Scientist: The target is the Arabidopsis thaliana F-box protein At1g48060: MKPQEEEEKNENMARKRSKSSSSLSIPLDIATDIFLRLPAKSVVRFSCVAKHWSSITTAPYFTNSFETRPNLLFFFKEADRFFVVTVPKPNRRPNESVSHTSSQILDSYQTPYPKHSCFTIKTESVHGLICFQRGTKPIVWNPTMRKFKPLRKPDKSWESLTVFLGYDPLERTHKVVAMPCDKASDECRILTLGSADQESWRTVKTNYKHHPSRGNRKNNYGPCRCINGVLYYLAEIDRHRLIGKFAFLGHSNVKNSLPMWVLEGEKKGEWSTYNFLPLSHYDRRLEFHFKLIGITNDGELIYVPNTVFKTFEVIYIDPIRKTFSLVKYEGVADKGFRQRNGLGEDKPLRGIQYSPNHVETLLSL

The starting binder is a nanobody: DVQLVESGGGLVQPGGSLRLSCVASGFTFSSYSMGWVRQAPGKGLEWVSDISYSGDTAYADSVKGRFAISRDNAKNTLYLQMNRLKPEDTAVYYCAAEIEITWSDEYEFDYAGQGTQVTVSS

Here is the predicted structure of the unmutated complex.
Amino acid sequence: MKPQEEEEKNENMARKRSKSSSSLSIPLDIATDIFLRLPAKSVVRFSCVAKHWSSITTAPYFTNSFETRPNLLFFFKEADRFFVVTVPKPNRRPNESVSHTSSQILDSYQTPYPKHSCFTIKTESVHGLICFQRGTKPIVWNPTMRKFKPLRKPDKSWESLTVFLGYDPLERTHKVVAMPCDKASDECRILTLGSADQESWRTVKTNYKHHPSRGNRKNNYGPCRCINGVLYYLAEIDRHRLIGKFAFLGHSNVKNSLPMWVLEGEKKGEWSTYNFLPLSHYDRRLEFHFKLIGITNDGELIYVPNTVFKTFEVIYIDPIRKTFSLVKYEGVADKGFRQRNGLGEDKPLRGIQYSPNHVETLLSL
Amino acid sequence: DVQLVESGGGLVQPGGSLRLSCVASGFTFSSYSMGWVRQAPGKGLEWVSDISYSGDTAYADSVKGRFAISRDNAKNTLYLQMNRLKPEDTAVYYCAAEIEITWSDEYEFDYAGQGTQVTVSS
């Protein structure tokens, strides 16, 4: 449903409720459900129109429940500016095995980027938040509310660490998990975001000594997912470096296949292997210009360009239906975008970070 | 095994021209975006120019209008025509595949050559 149509429908329902002082009125739970499906900018607009809409959209239940459809977030740094762009995931067309389409960006903005800040590693987007590291200091980011929140160092004695971001659906809170990454350890630090009285790290013992594995250039993220409150990541164990422990997209030099290892039930420790067609199956010219960055919540493989010249194109592959979709996103990387943002007309966009499965959240940091 | 071999560097007077070449082997050249980076004495790497796998070109502001990048996929060769050279263009020029920059402002490449020296002096 288009945002314009939803806004019009909601405005008509609001008018109907204000007229029904002694008869049937639109129930609060229906109005709340309608607002929960709107884009964040529409929710803010309706909050400005009527006081009872504002009371609904600012209530803790609403802000904790608000979530938009997943989309692709990408961002990059240029000089002292931080540029953020959100693009929609394409609609699936079941009858086509190969498609080339165009789409418009959903939103873009820029914000100051502190000088000498060097974000080396980021988490995936988890319930609308992303966590960066600046050395050993974690920084939480809400792209929707355009806010950064630096956190205290997890441990003053750690010289290097890896940060993960999780979401506990029972508590409805984000948790930041930090682990030392230069030596195997059986300790980690956990911080719960949104605790009114605390921004403190607690120590948690793990079942065995390990340290997280690092990603590589073709996969800019460390292999990590948060699924139903469980954090999955690859790790190294003292005896041997890397044994795939959880579901993640692997890459392999095996000809004409892209394996994925999936953990079948945490208690059994059994792995299943699924093989997917590589990007070269669909178009051999693209195989080295695009990198695999993850999987959508609908199970699609996402490939993004290493460098963005004049056009921004993203590839979505459904490995089950074996379909290929290339989407050209308009309103980014072109002359208009570059001029509006003070970017050089010809300079390729580089150092781009991508976060699939990003949802909008109104969570205040 | 992958190789990128640069040539065409040398000593030239200000205002002169040079044409750099880079011959690639060991990979599918036509599938890669290619470019040039340079390193002046005592300085870090500086991006010069790119040409994408589809032929789109881009130039650093300091060389725009003076340098022209091109590629010949049949010969697996990348070119950089350098005109109206200035003393500030003195550097070792490296041919590279898939130029990327980290958020710590370090350049990374899938492949890079050994470089060719360009010296512009009177």

Where is the site?

Colleague: It includes target strand residues F75, F76, K77, F82 and F119, helical residues R217, R284, R285, F288 and H289, and loops carrying F309 and R350. Numbering is sequential along each chain, not an antibody scheme. All structures and effects of changes are computed predictions, not measurements.

Scientist: Each design builds on the best so far, the parent. What does S31W+E98Y+W103H do?

Colleague: The starting nanobody has no reliable placement, so its contacts are unknown. This design ranks lower. Its placement is also uncertain, leaving no structural explanation.

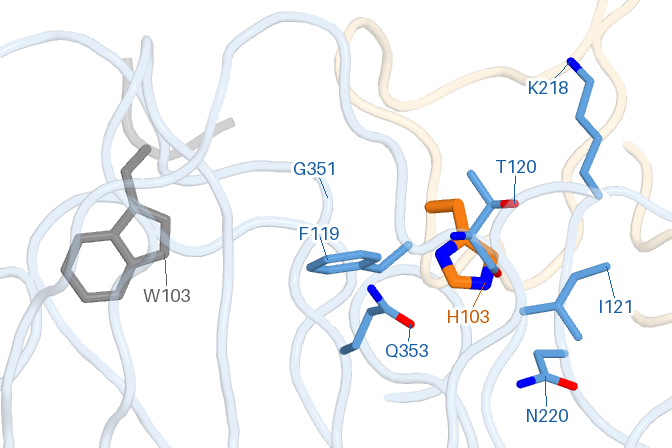
W103H near target F119, I121 and Q353, with the old binder overlaid on the new pose; old side chains are gray, new ones orange and target residues blue. Here and below, any dashes link polar atoms that lie close in one sampled model; a bond that most other predictions lack is treated as absent in the text.

Scientist: And A58G+W103F+D105G?

Colleague: Again the old contacts are unknown. This is predicted to improve binding and becomes the parent. Binder F103 nestles among target F75, F76, K77, F82, F119 and Q353, its backbone hydrogen-bonding to K77. Binder G58 grazes target F309, D346 and P348, while G105 makes no lasting contact. Aromatic packing plausibly helps, but the changes share the credit.

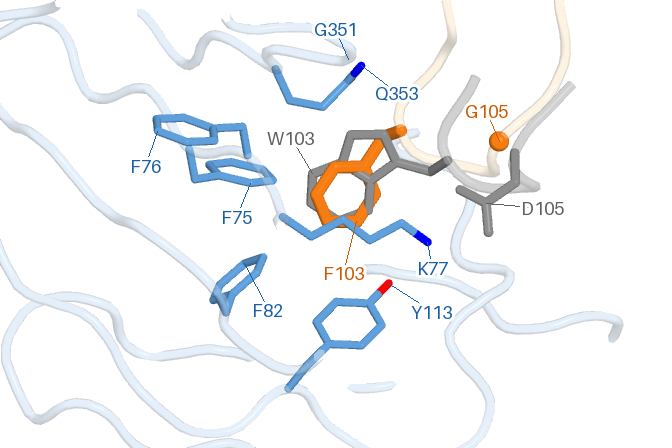
W103F and D105G, with target F75, F76, K77 and F82.

Scientist: What about F103W alone, replacing the ring in that aromatic pocket?

Colleague: It is expected to be a weaker binder, and its placement becomes uncertain. The larger ring may be harder to accommodate in this parent.

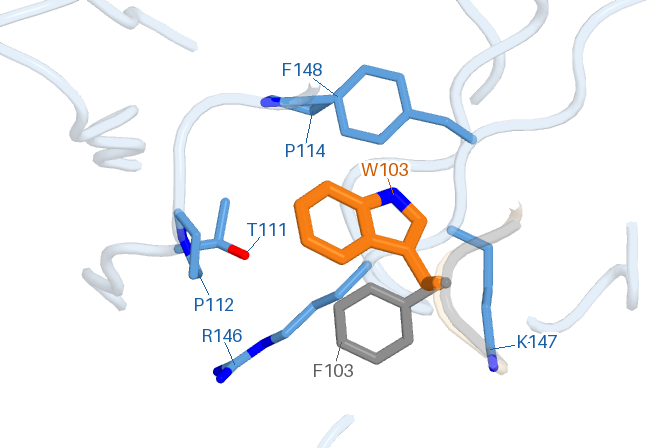
F103W near target P112, P114 and F148, with the old binder overlaid on the new pose.

Scientist: And I101F+F103W+G105D?

Colleague: Binder I101 lies against target R350 and shares a backbone hydrogen bond with G351; F103 fills the pocket, and G105 has no regular partner. Predicted affinity is lower. No dependable pose emerges, and F103W alone could account for that.

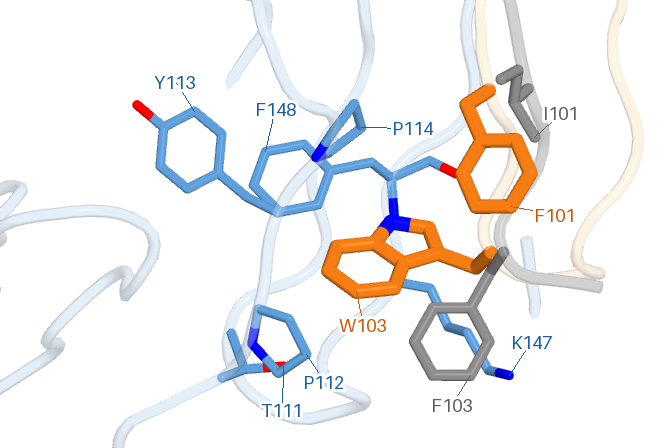
F103W and I101F near target Y113, P114 and F148, with the old binder overlaid on the new pose.

Scientist: What about F103W+S104E?

Colleague: Beside the pocket-filling F103, binder S104 brushes target K77. The pair is computed to be unfavorable. Placement is unreliable, so glutamate apparently cannot rescue tryptophan here.

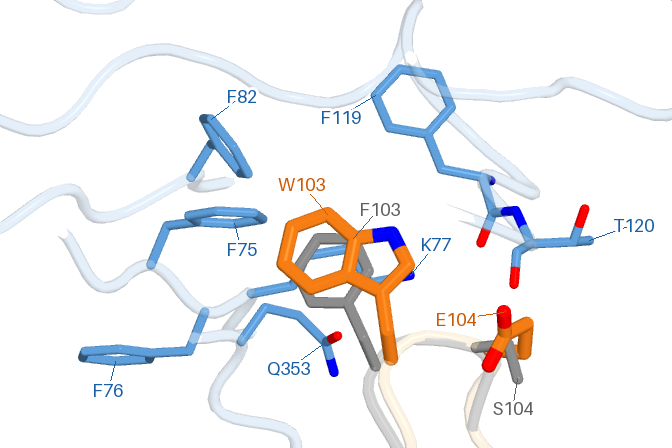
F103W and S104E, with target F75, K77, F82 and T120.

Scientist: And I101Y+F103W, altering the contacts with target R350 and the pocket?

Colleague: It ranks lower, so the parent keeps I101 and F103. Without a trustworthy pose or a separate design, tyrosine's own effect is unknown.

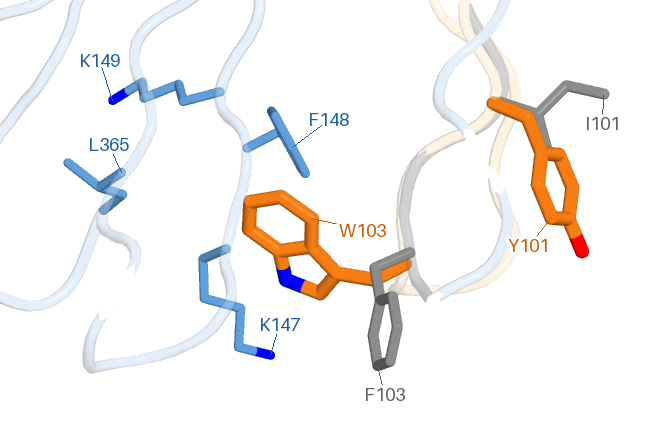
F103W and I101Y near target K147, F148 and K149, with the old binder overlaid on the new pose.

Scientist: What does E98Q do?

Colleague: Binder E98 hydrogen-bonds to target N306. The change is computed to be favorable and is carried forward. Q98 rests against target F288 and hydrogen-bonds to its backbone, although binder D110 loses a salt bridge with target R217. Glutamine can donate a hydrogen bond and sheds less tightly held water than glutamate, which may suit this aromatic neighbor.

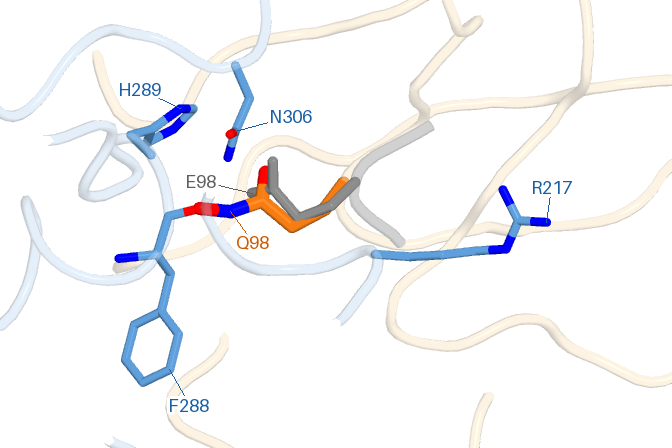
E98Q, with target R217, F288, H289 and N306.

Scientist: How about S30D+F103W+S104E+Y107W?

Colleague: Binder S30 and Y107 lack stable contacts, F103 occupies the pocket, and S104 skims target K77, C118 and T120. Predicted affinity is far higher, making this the parent. D30 forms a salt bridge with target R284, and W107 lies against target R350. W103 fills the pocket, reaching target I121 and hydrogen-bonding to the F119 backbone, while E104 just reaches target T120.

Elsewhere, binder Y53 meets target R285 and binder E100 hydrogen-bonds to target T307, but I101 loses its backbone bond. The added arginine contacts may support a pose that accommodates tryptophan, though no single change is isolated.

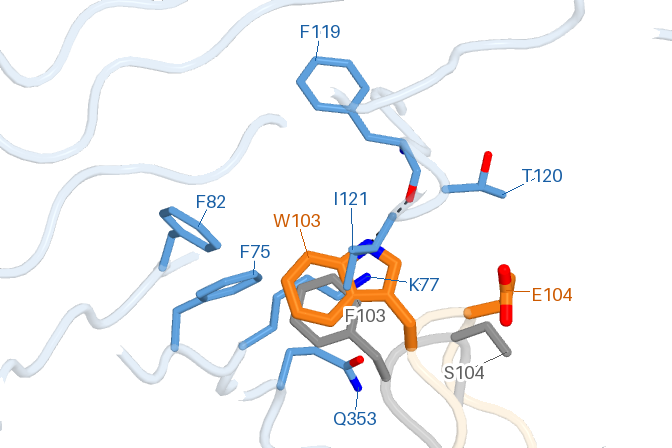
F103W and S104E, with target F75, F82, F119, T120 and I121.

Scientist: And S54R+Q98H+E108Q?

Colleague: Binder S54 has no regular partner, Q98 bonds to target F288's backbone, and E108 pairs with target R217. The ranking is about the same, so the parent stays. R54 gains a hydrogen bond to target T311 and a salt bridge with E313, H98 switches to target N306, and Q108 loses the charge pair. Gains and losses may cancel.

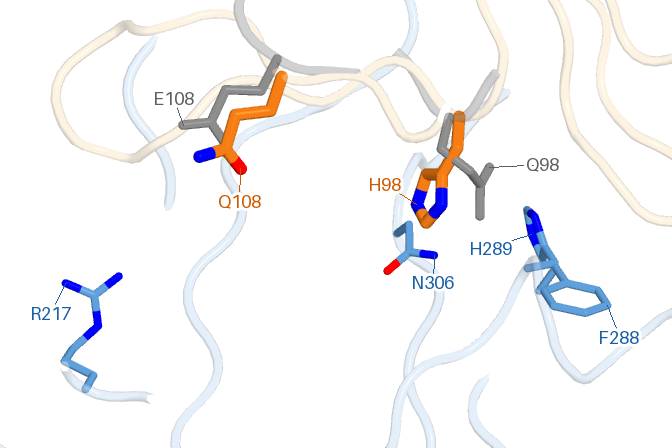
Q98H and E108Q, with target R217, F288 and N306.

Scientist: What about S54R+E108T, replacing that free serine and the partner of target R217?

Colleague: Predicted affinity hardly moves, and neither change is kept. R54 pairs with target E313 while T108 disengages, perhaps trading one salt bridge for another. Binder S31 also gains a backbone hydrogen bond to target H289, and Y53 leaves target L286.

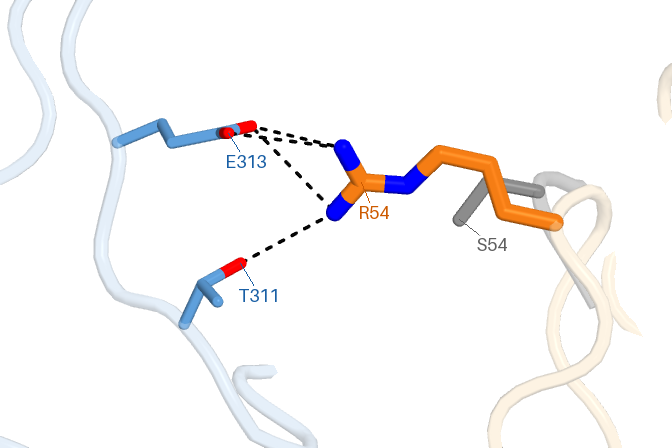
S54R, with target T311 and E313.

Scientist: And S54Y, at the same unengaged serine?

Colleague: It ranks level with the parent, which stays. The ring only grazes target H289 and F309, probably burying too little surface to matter.

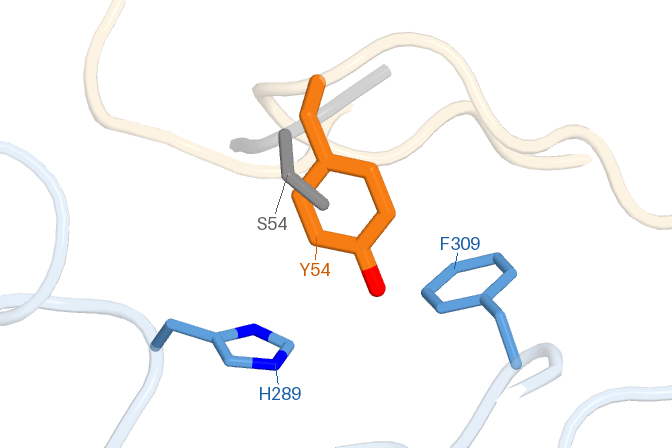
S54Y, with target H289 and F309.

Scientist: What does D50E do?

Colleague: Binder D50 sits against target F309 and forms a salt bridge with R350. The change is predicted to impair binding and is dropped. E50 retains both contacts, but binder E100 loses its hydrogen bond to target T307. The extra methylene may nudge neighboring contacts out of alignment.

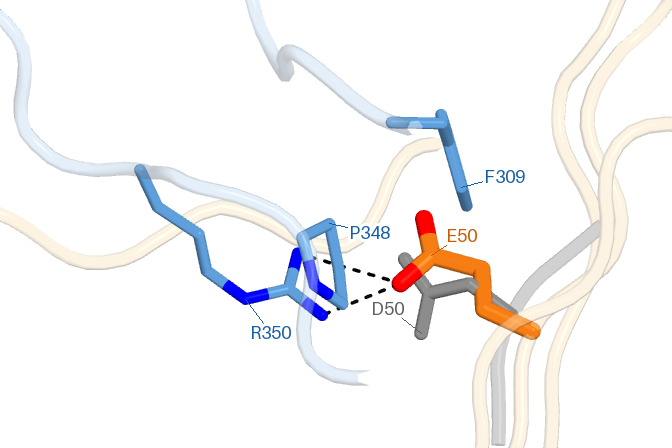
D50E, with target F309, P348 and R350.

Scientist: How about S31T+S54R+E106Q?

Colleague: Binder S31 hydrogen-bonds to target R284's backbone and touches R285 and F288; binder S54 and E106 have no lasting contacts. This ranks slightly higher and becomes the parent. T31 keeps the packing without the hydrogen bond, R54 engages target T311 and E313, and Q106 stays free. Adding R54's salt bridge while retaining E108's may help, but the other changes could contribute.

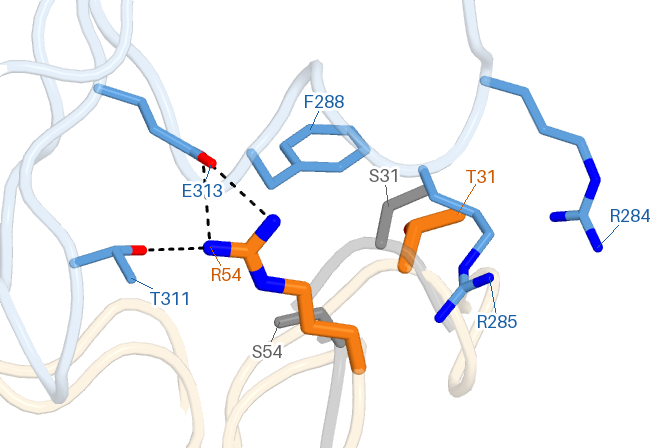
S31T and S54R, with target R284, R285, F288, T311 and E313.

Scientist: And E108Q alone, at the residue paired with target R217?

Colleague: Predicted binding is essentially unchanged, and E108 stays. Q108 holds no consistent contact, suggesting the salt bridge is worth little, perhaps because water competes for both charges. That weakens the earlier idea of a trade between bridges.

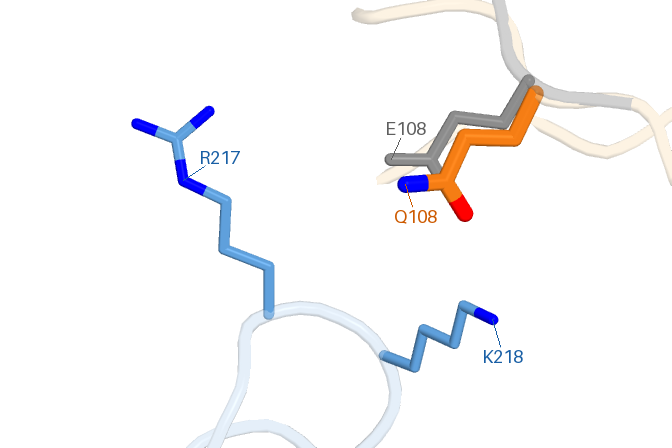
E108Q, with target R217 and K218.

Scientist: What about W103F+E108Q, changing the pocket residue along with that salt bridge?

Colleague: It ranks about equally, and the parent stands. F103 retains most pocket contacts, touching target F119 instead of I121, and Q108 skims target R217. Binder I101 regains its backbone bond with target G351, while binder E100 and E104 engage target T307 and T120, respectively. Either ring seems to fit in this background.

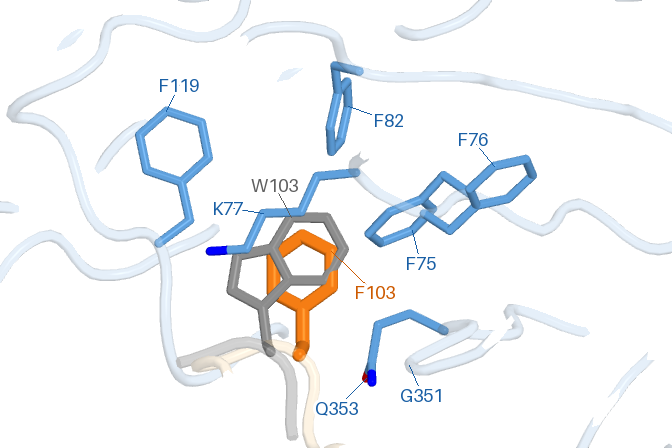
W103F, with target F75, F76, K77, F82 and F119.

Scientist: And T28I+T31S+E108Q?

Colleague: Binder T28 brushes target R284, T31 rests on target R285 and F288, and E108 pairs with target R217. The set is computed to be neutral and is not kept. I28 remains marginal, Q108 disengages, and S31 touches target F288 while its backbone bonds to H289. Either small hydroxyl side chain appears adequate at 31.

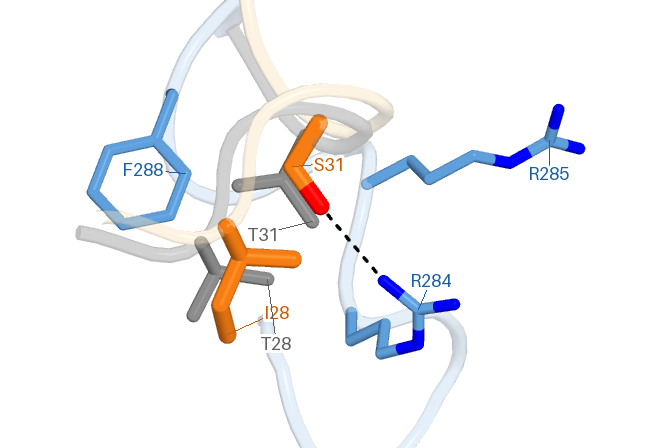
T31S and T28I, with target R284, R285 and F288.

Scientist: What does T57K+E108Q do?

Colleague: Binder T57 lightly contacts target F309, and E108 has its bridge to target R217. Predicted affinity is similar, so the parent remains. Q108 loses the bridge, and K57 only skims target F309 and D346, apparently without forming a useful charge pair.

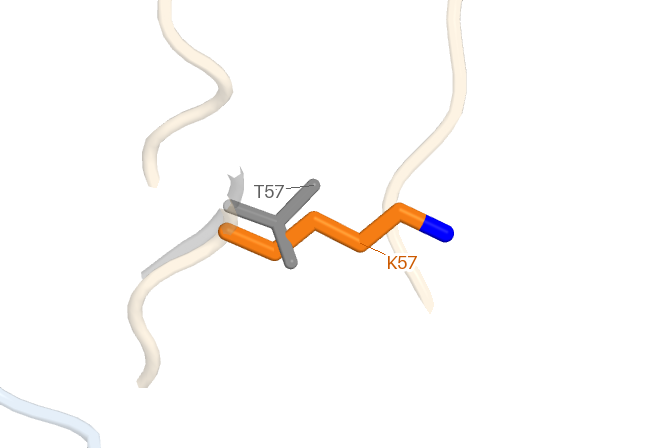
T57K, with no target residue close enough to be drawn.

Scientist: Which design is best overall?

Colleague: The one carrying S30D+S31T+S54R+A58G+E98Q+S104E+D105G+E106Q+Y107W: DVQLVESGGGLVQPGGSLRLSCVASGFTFDTYSMGWVRQAPGKGLEWVSDISYRGDTGYADSVKGRFAISRDNAKNTLYLQMNRLKPEDTAVYYCAAQIEITWEGQWEFDYAGQGTQVTVSS

It is expected to be a far stronger binder than the start, although its modelled interface is only moderately confident.

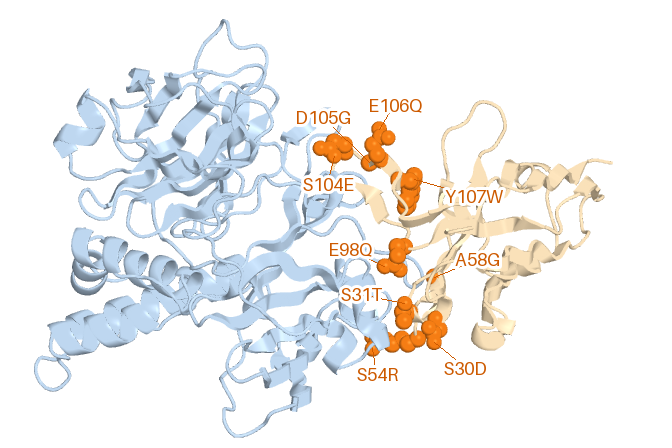
The final complex, with the target pale blue, the binder pale orange and side chains that differ from the start as orange spheres.

Scientist: So what does this target want from a binder?

Colleague: The predictions favor an aromatic ring at binder position 103, in the target's phenylalanine-rich pocket. Phenylalanine fits in both early and late backgrounds, whereas tryptophan depends on its accompanying changes. They also favor neutral glutamine over glutamate at 98, against target F288, and a short acid at 50, beside target F309 and R350.

An acid at 30 facing target R284 and tryptophan at 107 against target R350 belong to the largest predicted gain, though their separate worth is unknown. Arginine at 54, reaching target E313, accompanies at most a slight gain, and the charge at 108 looks dispensable. The predictions argue against lengthening binder D50, or using W103 without supporting changes elsewhere.